Editing a nanobody against a YlxR domain-containing protein

The target surface covered in this design run was a patchwork of loops, short stretches of strand and helix, with hydrophobic side chains lying beside charged ones. It belongs to the YlxR domain-containing protein of Luteimicrobium subarcticum, and the binder was a nanobody (VHH). All structures and all changes in binding described here were computed, and none was checked by measurement.

Target sequence: MSYAPHESAPRTGSSGLPTSDDRRSQGPVGPAGPVRTCIGCRERVPRSDLVRLVVRQDGAPALVVDAACRMPGRGAWLHPRVRCLELAERRHAFTRALRHSGPLDTDDVRRFVAEHQE

Starting nanobody: QVQLQESGGGLVQAGGSLRLSCAASGGTFSYFTMGWFRQAPGKEREFVAASTGSGRSTYYADSVRGRFTISRDNAKNTVYLEMNSLKPEDTAVYYCAAISLFTSRVPRPSEYDFWGQGTQVTVSS

Predicted starting complex, target first:
């Protein structure tokens, strides 16, 4: 309901929800689907309310938005709103959760959040 | 898990108009950058248009700029391609695609992970 629109007729077998790419967000699966914790506000909400963030290492390390949940590696989940981004940045939550030390380019996440603000 | 289904293709005379639709399921549609590609027989698939999740940023290939308009209705989980002033050169199978990463530039074809089955557009002279 809060997450999934109707499925069209897919050609392929589905590889269900991958559990290997988000061990911290492996919360219980309820009737509305899996829940995740927003790394900013710390609320547990349906995954469909959040966007997945991962570190991309090709070139300067960057925090990128993985809207399709297809990138390998450790992920974090965020409400796409400024308050949650600012809370996560202030707490250095991305470096801790994604196990990345050093500078991290966040421009793509900021632009994504700005596009989804009213 | 994202699934895409195109519709609205068909035969149209040069100078005519056609609107393609692409219904999406899986994921949160408003987070996806959506794109349209086309492939004519014997040619490589080429970029046509893209729209970021909010619809605030749109991108067009030079060959369609001013004639085609991409739009989306996030309440219906659908992206559209309005095609006007059609030319025989626009004849192709048109594919809807969704990108796995957010980007504020014209996405490369290799960045799209989800593809529809395609819908044929034929423009007769």
């Amino acid at each position: 309901m809060s997450y999934a629109p109707h499925e069209s007729a897919p050609r392929t077998g589905s590889s269900g929800l991958p559990t290997s790419d988000d061990r911290r967000s492996q919360g219980p699966v309820g009737p509305a689907g899996p829940v995740r914790t927003c790394i900013g506000c710390r609320e547990r909400v349906p995954r469909s309310d959040l966007v997945r963030l991962v570190v991309r290492q090709d070139g300067a390390p960057a925090l990128v938005v993985d809207a399709a949940c297809r990138m390998p590696g450790r992920g974090a989940w965020l409400h796409p709103r400024v308050r949650c981004l600012e809370l996560a940045e202030r707490r250095h939550a991305f470096t801790r959760a994604l196990r990345h030390s050093g500078p991290l380019d966040t421009d793509d996440v900021r632009r994504f959040v700005a596009e989804h603000q009213e | 898990q994202v699934q895409l289904q195109e519709s609205g293709g068909g035969l149209v005379q040069a100078g005519g108009s056609l609107r393609l639709s692409c219904a999406a399921s899986g994921g949160t549609f408003s987070y996806f950058t959506m794109g349209w590609f086309r492939q004519a027989p014997g040619k490589e698939r080429e970029f046509v248009a893209a729209s970021t999740g909010s619809g605030r940023s749109t991108y067009y290939a030079d060959s369609v700029r001013g004639r085609f308009t991409i739009s989306r209705d996030n309440a219906k989980n659908t992206v559209y391609l309005e095609m006007n002033s059609l030319k025989p050169e626009d004849t192709a199978v048109y594919y809807c695609a969704a990108i796995s990463l957010f980007t504020s530039r014209v996405p490369r074809p290799s960045e799209y992970d989800f593809w529809g089955q395609g819908t044929q557009v034929t423009v007769s002279s």

Residues are numbered sequentially along each chain, not by an antibody scheme. CDR1, CDR2 and CDR3 are the nanobody's binding loops.

Trial 1 made I99V/F114Y in CDR3. The starting design could not be placed reliably on the target, so the old residues' contacts were unknown. The variant was a better predicted binder and became the current lead. Its Y114 lay against target A68 and hydrogen-bonded to target R70, while its V99 made no lasting contact. The tyrosine may have helped, but the two edits were not separated.

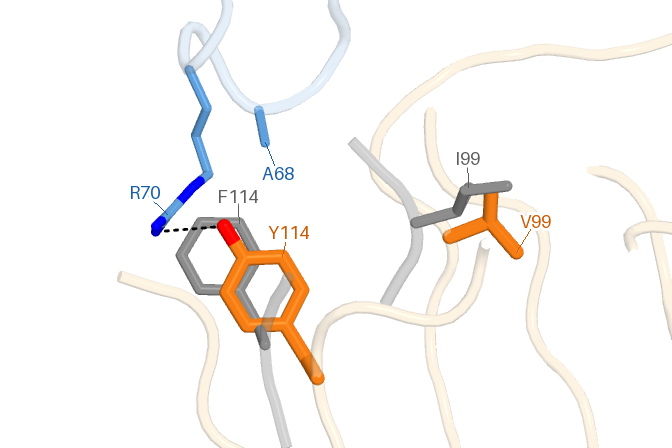
I99V/F114Y near target A68 and R70, with old side chains gray, new ones orange and target residues blue. Here and below, any dashes link polar atoms that lie close in one sampled model; some don't hold up in repeat predictions, and the text doesn't count them.

Trial 2 tried F102D in CDR3. The phenylalanine shared a backbone hydrogen bond with target V65 and rested against target V65, D108, R111, F112 and E115. Computed binding went down sharply, and no reliable placement remained. Aspartate probably failed because it removed a large hydrophobic surface and brought negative charge near two acidic target residues.

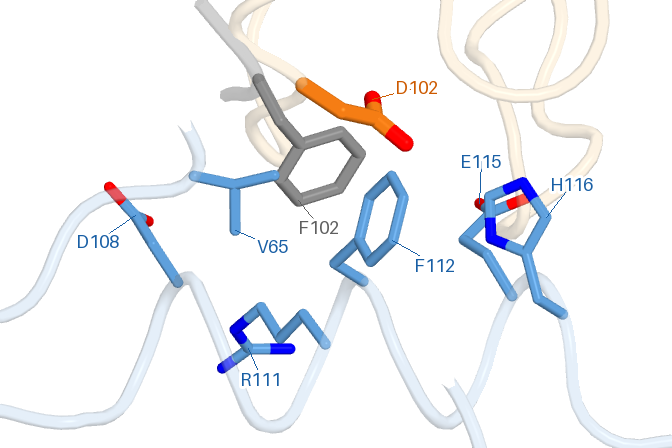
F102D overlaid on the earlier pose, with target V65, D108, R111, F112 and E115.

Trial 3 made Y114I, replacing the tyrosine that contacted target A68 and R70. The predicted gain was large, and this became the current lead. Isoleucine only grazed those residues, so its own contacts did not explain the result. Elsewhere, binder T28 gained a hydrogen bond to the backbone of target S48, and the backbones of binder G53 and S54 gained bonds to target E115. The edit may have let the other loops settle better.

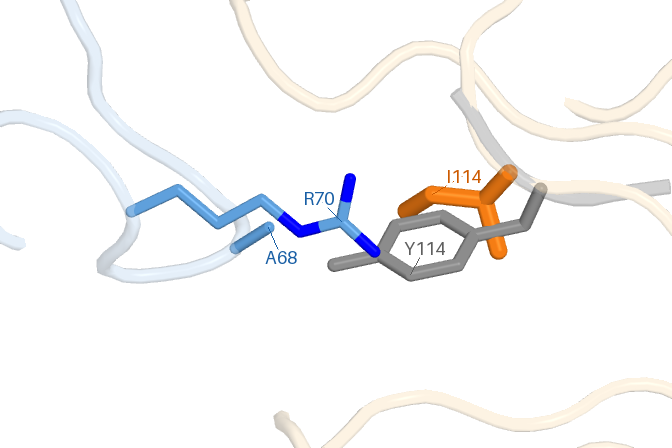
Y114I beside target A68 and R70.

Trial 4 combined Y31H/S100D. In CDR1, Y31 hydrogen-bonded to the backbone of target D49 and L50 and nestled among target L50, V51, P80, F112 and H116. In CDR3, S100 paired backbone to backbone with target A67 and A68. The variant was a far poorer predicted binder, with no dependable pose. Either a more polar ring among hydrophobic residues or a charge at the backbone pairing could have been responsible.

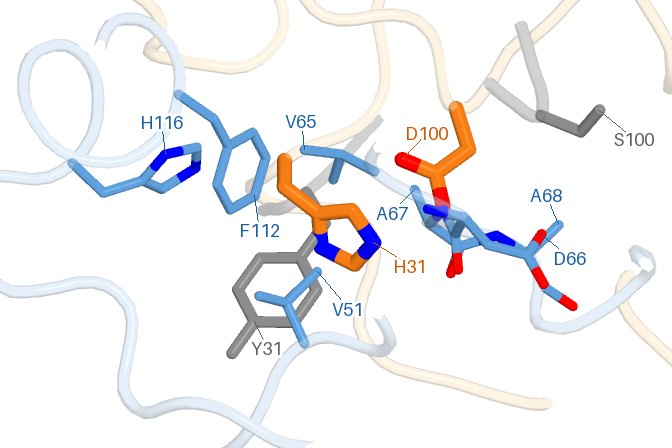
Y31H/S100D overlaid on the earlier pose, with target V51, A67, A68, F112 and H116.

Trial 5 changed the same tyrosine alone, with Y31D. This was predicted to weaken binding greatly, and again the nanobody had no clear position. A short, charged side chain was probably unable to cover the largely hydrophobic patch, and would be costly to pull out of water.

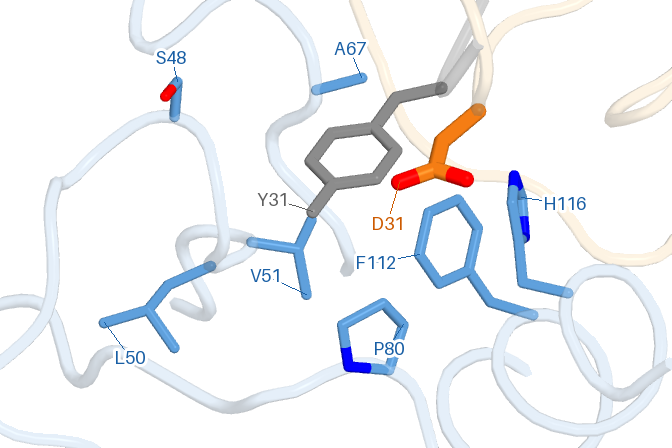
Y31D overlaid on the earlier pose, with target L50, V51, P80, F112 and H116.

Trial 6 made F32M/G55Y. F32 in CDR1 leaned on target A67 and A68, and G55 in CDR2 just brushed target E115. The result was a large predicted loss. Methionine kept the alanine contacts and the new tyrosine lay against target E115, but binder Y31 lost its bond to target D49 and its packing on target L50, and binder T28 lost its bond to target S48. Disturbing CDR1 may have outweighed the contacts gained, though neither edit could be blamed alone.

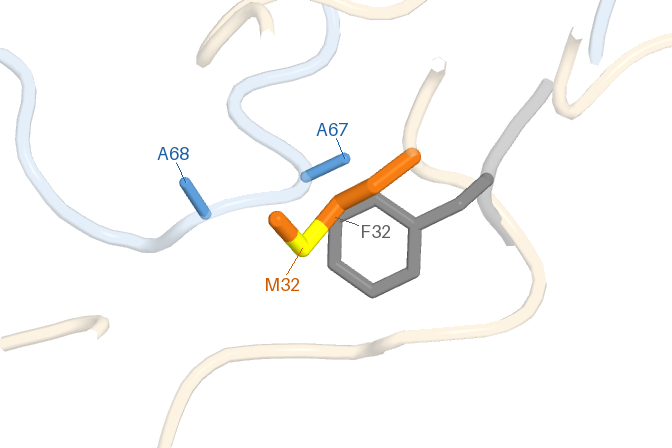
F32M beside target A67 and A68.

Trial 7 made Y31F, removing the hydroxyl from the residue that bonded to the backbone of target D49 and L50. Computed binding went up greatly, and the variant became the current lead. Phenylalanine gave up those bonds and the contact with target H116 but stayed against target L50, V51, P80 and F112. This patch probably suited a purely nonpolar ring, since a buried polar group's hydrogen bonds do not always repay the cost of leaving water.

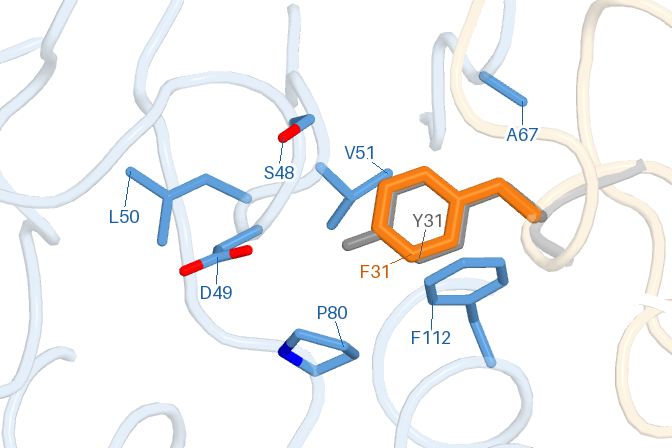
Y31F among target D49, L50, V51, P80 and F112.

Trial 8 tried R56L in CDR2, where arginine hydrogen-bonded to the backbone of target A114 and E115. The variant was a poorer predicted binder. Leucine scarcely reached target E115, and its inability to donate side-chain hydrogen bonds was the likely cause.

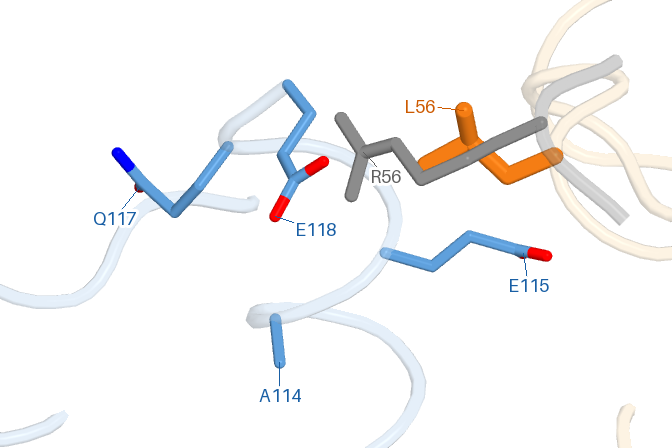
R56L near target A114, E115, Q117 and E118.

Trial 9 made F32L, replacing the ring on target A67 and A68. Predicted binding was essentially unchanged, and the edit was not kept. Leucine covered the same alanines, and binder S100 and D113 picked up contacts with target R70. An aromatic ring seemed unnecessary here.

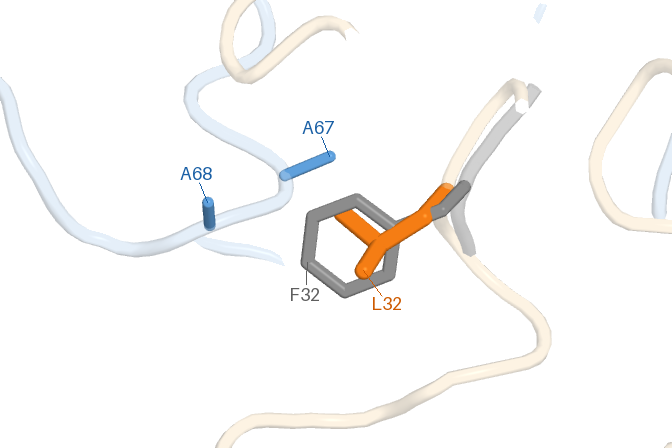
F32L beside target A67 and A68.

Trial 10 made S104R in CDR3, where serine sat against target R111. Computed binding stayed about level, so the current lead stood. Arginine only skimmed that residue, while the backbone of binder T103 gained a bond to it and binder G53 lost its bond to target E115. Such gains and losses may have cancelled.

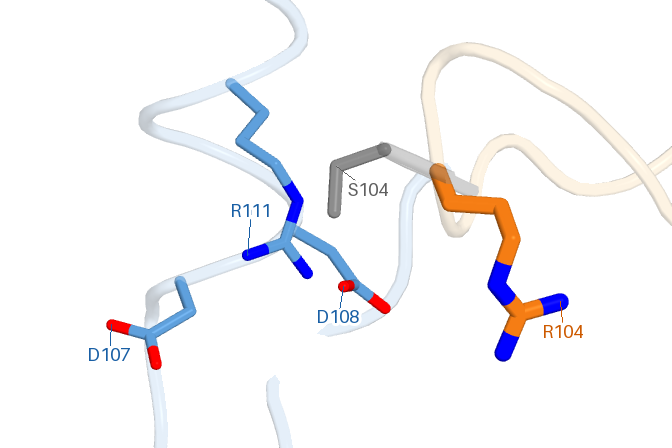
S104R near target D107, D108 and R111.

Trial 11 tried T52W in CDR2, where threonine both touched and hydrogen-bonded to target E115. This was predicted to weaken binding. Tryptophan hardly met the glutamate, and binder G53 and S54 lost their backbone bonds to it, although binder S57 gained a hydrogen bond. The bulky ring probably spoiled the loop's fit around the carboxylate.

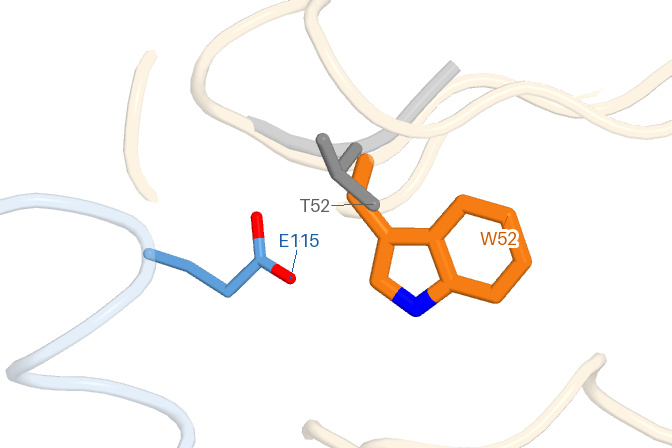
T52W beside target E115.

Trial 12 combined V99L/F102Y in CDR3. The valine had no persistent target contact, while the phenylalanine bonded to the backbone of target V65 and lay against target V65, D108, R111 and F112. A predicted gain made this the current lead. Leucine likewise made no steady contact, tyrosine kept the old contacts except target R111, and binder L101 now reached target V64. CDR3 may have seated better, but the credit could not be assigned to either edit.

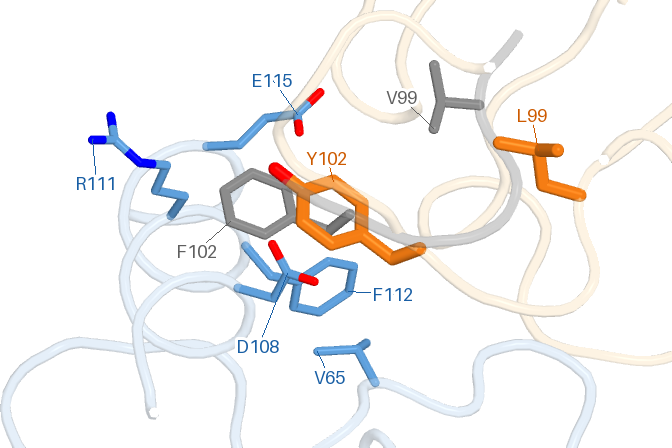
V99L/F102Y with target V65, D108, R111, F112 and E115.

Trial 13 made Y102M, replacing the ring that lay on target V65, D108 and F112. Computed binding fell steeply. Methionine kept the backbone bond and touched target V65, A67 and F112, but the nanobody shifted and its G53 lost the bond to target E115. Together with F102D, this suggested that the site needed a broad aromatic ring, beyond simple hydrophobicity.

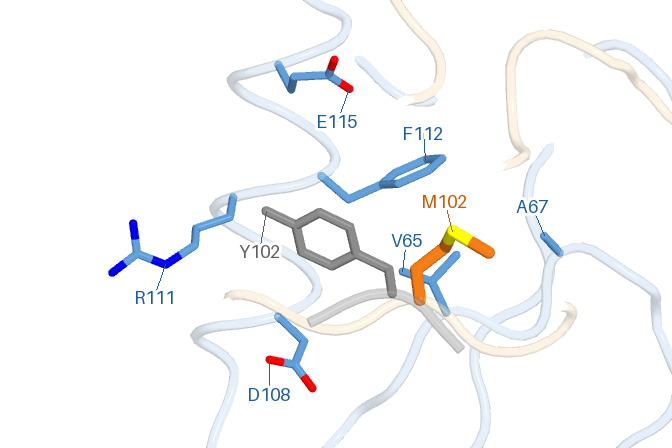
Y102M among target V65, A67, D108 and F112.

Trial 14 tried S54I in CDR2, where serine held target E115 through both backbone and side-chain hydrogen bonds. The variant was a poorer predicted binder. The pose moved, and isoleucine made only glancing contact with target E115 and H116. New bonds from binder R56 and Y102 apparently did not make up for the loop's lost grip on the glutamate.

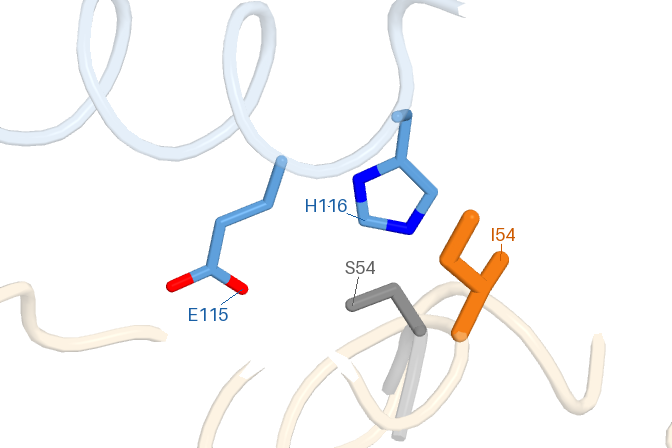
S54I near target E115 and H116.

Trial 15 made T28S in CDR1, where threonine bonded to the backbone of target S48. Computed binding went down. Serine kept that bond, so the local contacts offered no explanation, though binder G53 lost its bond to target E115. Threonine's methyl group may have helped to shape CDR1.

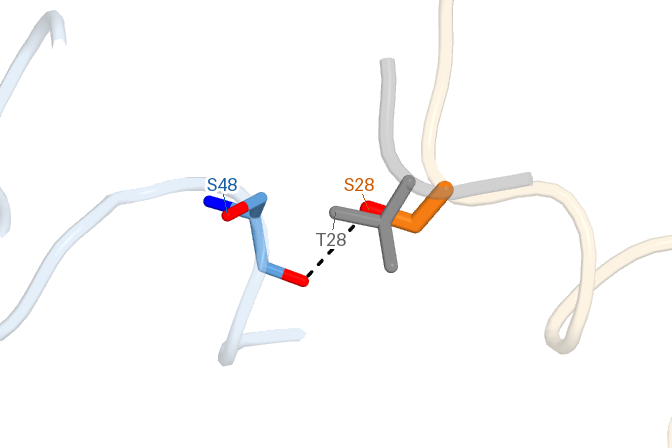
T28S beside target S48.

Trial 16 made I114Y, restoring tyrosine where isoleucine lightly touched target A68 and R70. The outcome was a predicted loss. Tyrosine pressed on target A68, but the nanobody shifted, and its G53 and S54 lost their backbone bonds to target E115. This mirrored trial 3, suggesting that closer contact here came at the expense of CDR2.

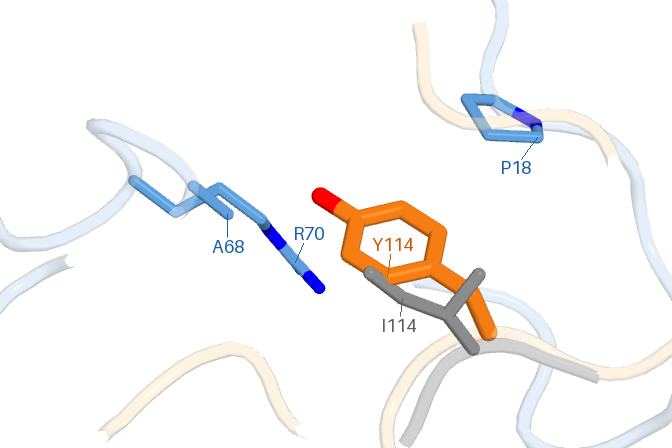
I114Y with target P18, A68 and R70, the old binder overlaid on the new pose.

The best design overall came from trial 12. It carried Y31F/I99L/F102Y/F114I relative to the start and was a far better predicted binder, with a confidently modelled interface.

Final nanobody: QVQLQESGGGLVQAGGSLRLSCAASGGTFSFFTMGWFRQAPGKEREFVAASTGSGRSTYYADSVRGRFTISRDNAKNTVYLEMNSLKPEDTAVYYCAALSLYTSRVPRPSEYDIWGQGTQVTVSS

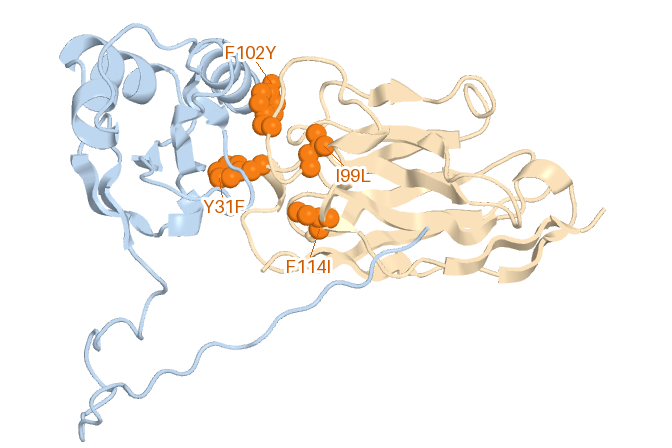
The whole final complex, with the target pale blue, the binder pale orange and side chains that differ from the start as orange spheres.

Against this target, the predictions favored two aromatic anchors on the binder: phenylalanine at 31 against target L50, V51, P80 and F112, and tyrosine or phenylalanine at 102 against target V65, D108 and F112. Binder S100 and Y102 paired with the target's backbone, with binder L101 between them resting on target V64, D66 and M71. The predictions also favored small CDR2 residues, T52, G53 and S54, donating hydrogen bonds to target E115. Elsewhere on the binder they supported arginine at 56, threonine at 28, either phenylalanine or leucine at 32, and isoleucine over tyrosine at 114. They disfavored aspartate at either anchor, methionine at binder position 102, and bulky or nonpolar replacements for the CDR2 residues that bonded to the target's glutamate.